# Side-chain preferences of an antibody Fv modelled against RelE

The target is the addiction module toxin RelE from an unclassified Elusimicrobiota bacterium, possibly a single domain of that protein.

Target sequence: MLFMELEGKSYKLGLDNTSYGLYNIGGGMLANIWVFIDERGHSPVLEFLESLAAKEMAKASAYIGELKRQGHNLRRPLADYIGHGIYELRPGANRVFYFFFMGNTAILLHAIRKKTDKLPQRDMELCVKRKRQAEESGKHRNVFPGGLL

Starting Fv: VH: DVQLQESGPSLVKPSQTLSLTCSVTGDSISSDWYSWIRKFPGNRLEYMGYVDDDGDTYYNPSLKSRISITRDTSKNQYYLDLNSVTTEDTATYYCANRNFRYWGQGTLVTVSA VL: DIVLTQSPATLSVTPGNSVSLSCRASQSVQAKLHWYQQKSHESPRLLIKYAFILQSGIPSRFSGSGSGTDFTLSINSVETEDFGMYFCQQSNAQPLTFGGGTKLEIK

The site spans helical residues between Leu46 and Met57, strand residue Val35, loop residues from Ile37 to Ser43, and the tail from Arg141 to Leu149. All structures and binding effects are computed from models rather than measured.

Numbering is sequential along each chain. Binder residues are labelled heavy or light, and unlabelled residues belong to the target. Each round mutates the parent, the best design so far.

## The heavy-chain loops and light CDR-L2

In round 1, heavy S31D, W33Y and D54G are predicted to hurt binding. Heavy Asp31 keeps the backbone hydrogen bond to Ala54. Heavy Tyr33, however, loses the tryptophan's packing against Leu6, Glu7 and Lys9 and its hydrogen bond to Tyr11, while heavy Gly54 cannot form the salt bridges to Lys9 and Lys55. The pose shifts, and heavy Asp52 and Asp53 also release Lys9. Lost charge pairing plausibly contributes.

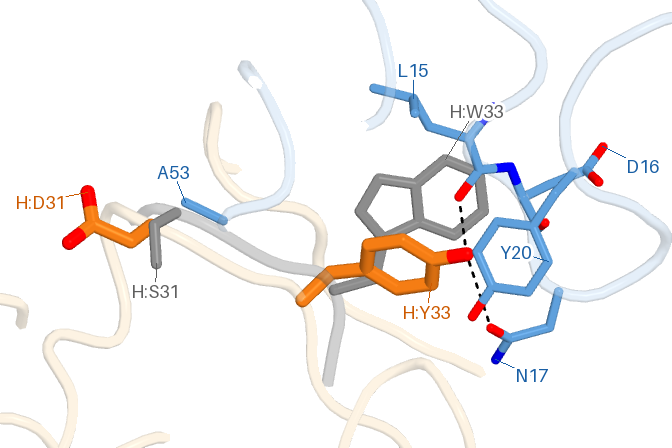
Heavy W33Y and S31D near Tyr20 and Ala53, with the old binder laid onto the new pose (old side chains gray, new ones orange, target residues blue). Throughout, dashed lines are the polar contacts of just the one model drawn; the description keeps to bonds found in a majority of the models.

Round 2 combines heavy W33H with light Y50H and S56H, which are strongly detrimental to predicted binding. Light His56 gains packing against His42 and a hydrogen bond to Glu47. The pose moves, though, leaving heavy His33 only grazing Ala54 and separating light Ile53 from Leu46. Light His50, like the tyrosine before it, makes only marginal contact.

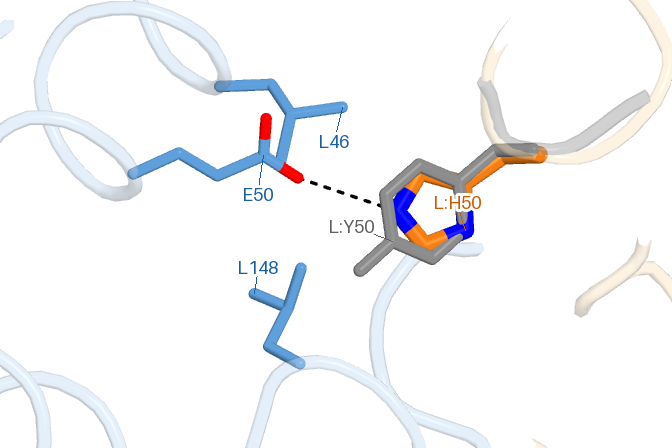
Light Y50H beside Leu46, Glu50 and Leu148, with the old binder laid onto the new pose.

Should the binder carry light K49H, F52Y and Q94Y, as in round 3, its affinity is expected to fall. At light framework position 49, a salt bridge to Glu50 becomes a hydrogen bond, probably a poorer match for a carboxylate. Light Tyr52 leaves Arg141 and Val143 for Phe144 and Pro145, light Tyr94 finds no stable partner, and heavy Trp33 loses its packing.

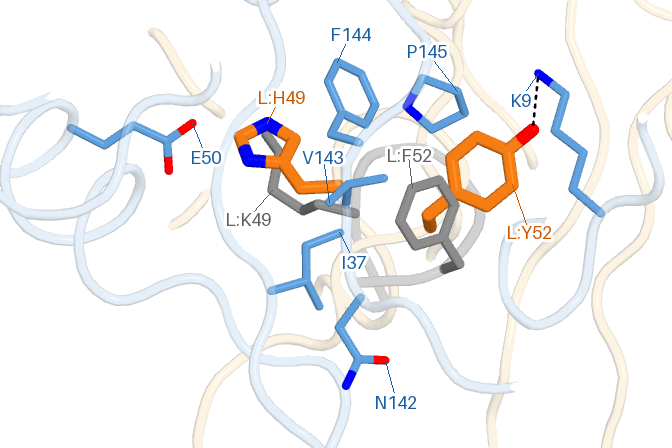
Light F52Y and K49H with Glu50, Val143, Phe144 and Pro145.

For round 4, with heavy D52S and light Y50H and L54Y, predicted affinity declines sharply. Serine lacks the charge that paired heavy Asp52 with Lys9, and light Leu54 had lain against His42 with its backbone bonded to Gly41. No reliable pose emerges, so the new contacts are unknown.

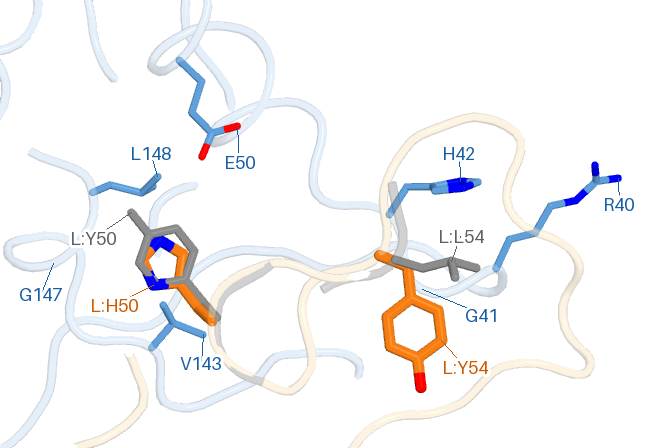
Light L54Y and Y50H near Gly41, His42 and Glu50, with the variant laid onto the parent's pose.

When light Y50D, L54Q and S56V are modelled in round 5, the complex is greatly destabilized. The docking is uncertain, but light Asp50 would bring a negative charge near Glu50 and the nonpolar Val143 and Leu148, where an aromatic ring seems better suited.

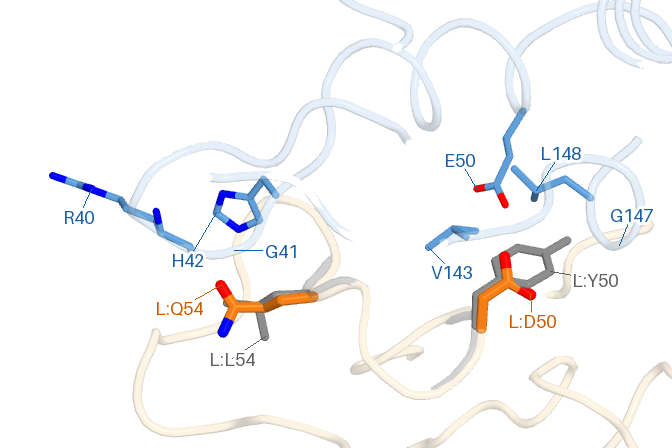
Light Y50D and L54Q near His42, Glu50 and Leu148, with the variant laid onto the parent's pose.

Applied to the parent in round 6, heavy W33G and D54Y with light L54N strongly disfavor predicted binding. They remove a large packing surface, a lysine-paired carboxylate and the leucine beside His42. Any of these could matter, and the model settles on no dependable arrangement.

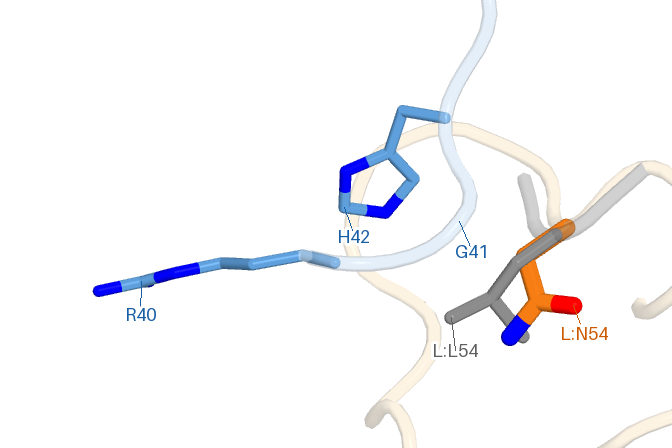
Light L54N beside Arg40, Gly41 and His42, with the variant laid onto the parent's pose.

In round 7, heavy D32R and W33Y with light F52A appear to hurt modelled binding badly. Heavy Asp32 had only brushed Ala54, whereas light Phe52 had rested on Arg141 and Val143, which alanine is probably too short to cover. The variant cannot be placed with confidence.

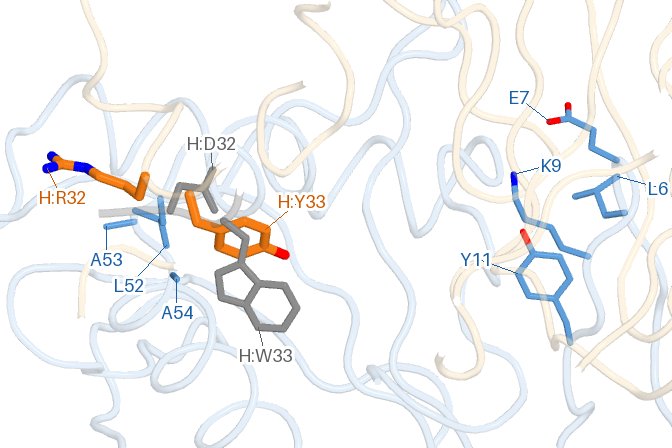
Heavy W33Y and D32R with Lys9, Tyr11, Leu52 and Ala54.

## Heavy CDR-H3 and the surrounding loops

Round 8 brings heavy D54S and N99P with light I53L, a set highly detrimental to computed binding. It removes an acid facing Lys9 and Lys55, replaces the asparagine bonded to the Glu50 backbone with a residue that cannot donate hydrogen bonds, and reshapes the side chain touching Ile37, Leu46 and Val143. Without a trustworthy pose, these effects remain conjecture.

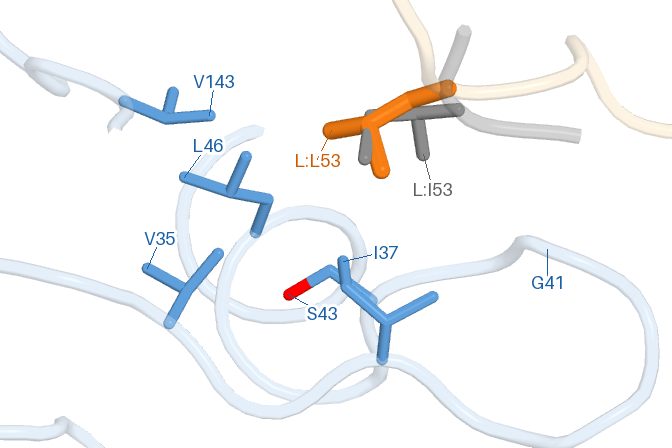
Light I53L among Ile37, Leu46 and Val143.

With heavy S31E and W33A and light F52A in round 9, affinity is expected to fall steeply. Heavy Ser31 had bonded to Ala54 through its backbone, which glutamate could also do. Trimming an aromatic side chain from each chain seems the likelier cause, although the pose is again unresolved.

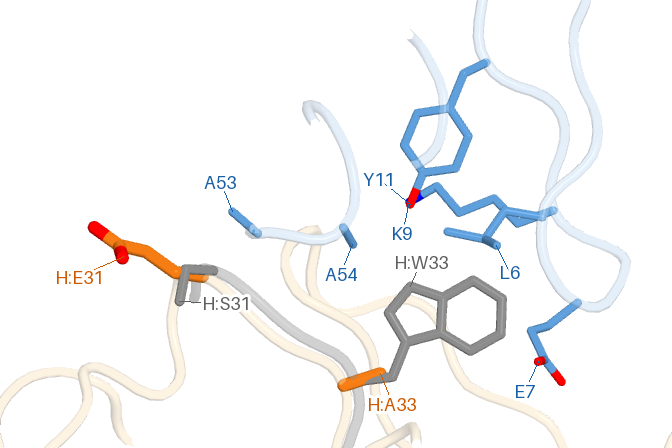
Heavy W33A and S31E near Glu7, Lys9 and Ala54, with the variant laid onto the parent's pose.

For round 10, with heavy N99Y and light K32Y and F52M, predicted affinity improves. Heavy Tyr99 lies against Glu50 in place of the asparagine's hydrogen bond. Light Tyr32 meets Pro145 where the lysine met Gly147, and flexible light Met52 keeps Arg141 while exchanging Val143 for Ile37. The pose shifts and heavy Trp33 leaves Leu6, Glu7 and Lys9, so that packing is apparently dispensable here. Better nonpolar fit may explain the gain, and all three mutations carry forward.

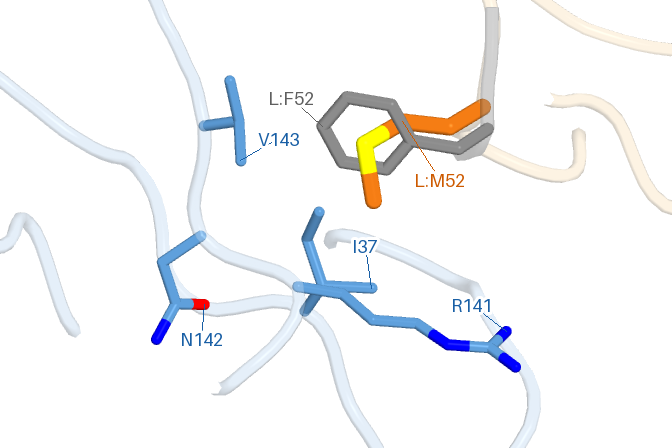
Light F52M with Ile37, Arg141 and Val143.

When heavy Y99D and light N92F are modelled on this parent in round 11, the complex is severely destabilized and has no well-defined pose. Light Asn92 had no lasting contact. Heavy Asp99 would replace a ring resting on Glu50 with a like charge, which suggests repulsion.

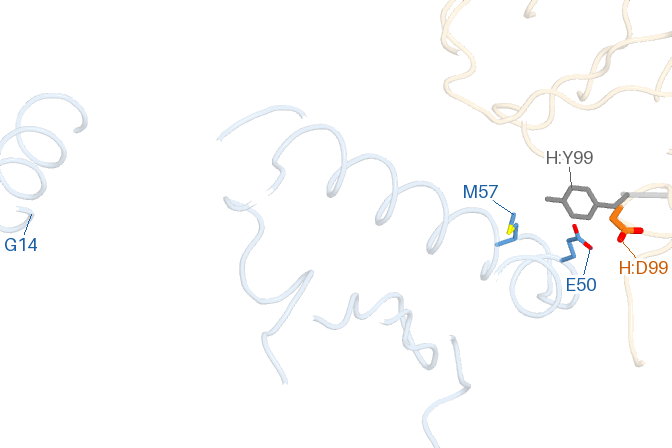
Heavy Y99D with Gly14, Glu50 and Met57.

## The light-chain loops and heavy CDR-H1

Applied in round 12, heavy D32R with light L54Y and Q94L favors predicted binding. In a shifted pose, heavy Arg32 donates hydrogen bonds to the backbone of Ser51 and Leu52, something the short aspartate could not do. Light Tyr54 retains the backbone bond and packing at Gly41 but gives up His42. Light Leu94 just reaches Leu149, where glutamine had no steady partner. This variant becomes the parent. Heavy D32R and light L54Y each appeared earlier in poorly ranked sets, so a group's outcome says little about one member.

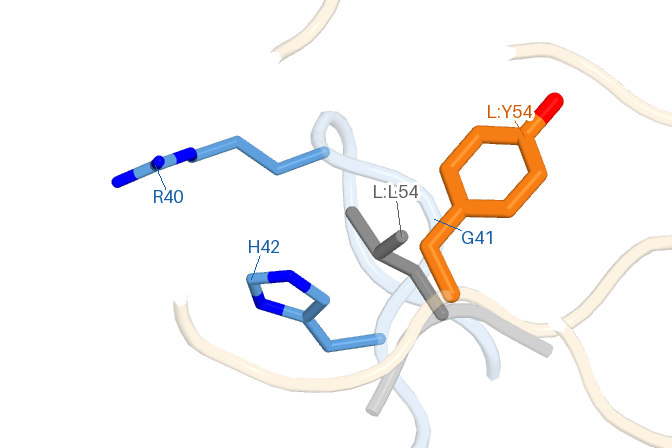
Light L54Y beside Arg40, Gly41 and His42.

In round 13, heavy W33Q with light Y50W and Y54K is predicted to hurt binding greatly. Light Trp50 keeps the tyrosine's contacts with Leu46, Val143 and Leu148, adding Glu50 and a backbone hydrogen bond to Arg141. Light Lys54 stays bonded to Gly41 but no longer packs against it, and heavy Gln33 loses a faint contact with Ala54. These contacts do not explain so large a decline.

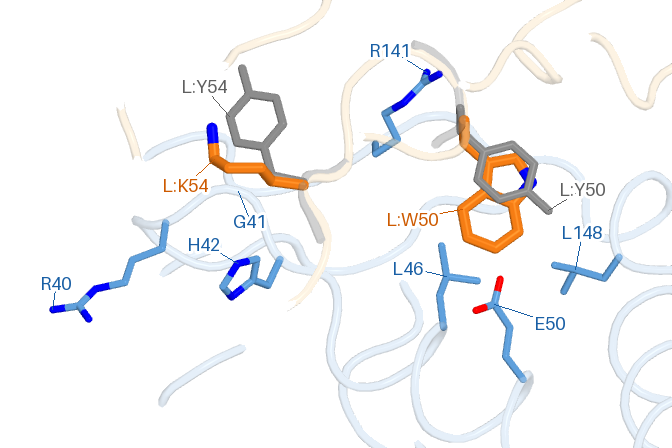
Light Y50W and Y54K with Gly41, Leu46, Glu50, Arg141 and Leu148.

As far as predicted binding goes, heavy S31E and light S91K in round 14 are beneficial. Heavy Glu31 preserves the backbone bond to Ala54. Light Lys91 packs against Leu149, which serine scarcely reached, perhaps using its long aliphatic stem, and light Lys49 gains contact with Leu46. Both mutations are kept.

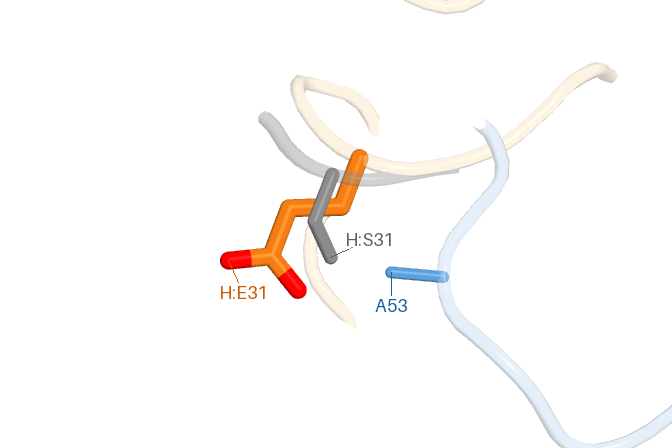
Heavy S31E beside Ala53.

## The whole interface

The round 14 design is the best overall, with a confidently modelled interface and predicted binding far better than at the start.

Final Fv: VH: DVQLQESGPSLVKPSQTLSLTCSVTGDSISERWYSWIRKFPGNRLEYMGYVDDDGDTYYNPSLKSRISITRDTSKNQYYLDLNSVTTEDTATYYCANRYFRYWGQGTLVTVSA VL: DIVLTQSPATLSVTPGNSVSLSCRASQSVQAYLHWYQQKSHESPRLLIKYAMIYQSGIPSRFSGSGSGTDFTLSINSVETEDFGMYFCQQKNALPLTFGGGTKLEIK

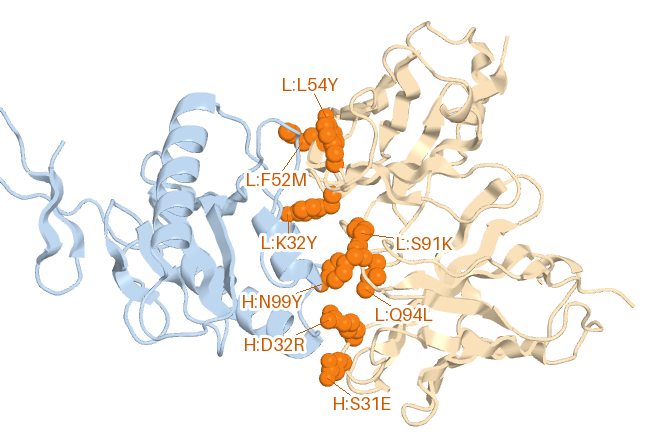
The final complex, with the target pale blue, the binder pale orange and side chains that differ from the start as orange spheres.

Because mutations came in groups, individual preferences are inferences. The predictions favor broad nonpolar coverage of the target's tail and Leu46. Light Tyr32 and Tyr50 share Val143 and Leu148, light Met52 lies on Arg141, and light Lys91, Leu94 and Leu96 surround Leu149. Light Ile53 covers Ile37, while light Tyr54 holds Gly41 through packing and a backbone bond.

Along the helix, the models favor a positive charge at light 49 and an aromatic ring at heavy 99 for Glu50, a long hydrogen-bond donor at heavy 32 for the Ser51 and Leu52 backbone, and acids at heavy 53 and 54 for Lys55. Heavy 31 bonds to Ala54 through its backbone with serine, aspartate or glutamate.

The predictions argue against acids near Glu50, alanine at light 52 and loss of heavy Asp54. Every set replacing light Tyr50 or heavy Trp33 also fares worse, so both are best retained, although the final contacts give no reason for the tryptophan.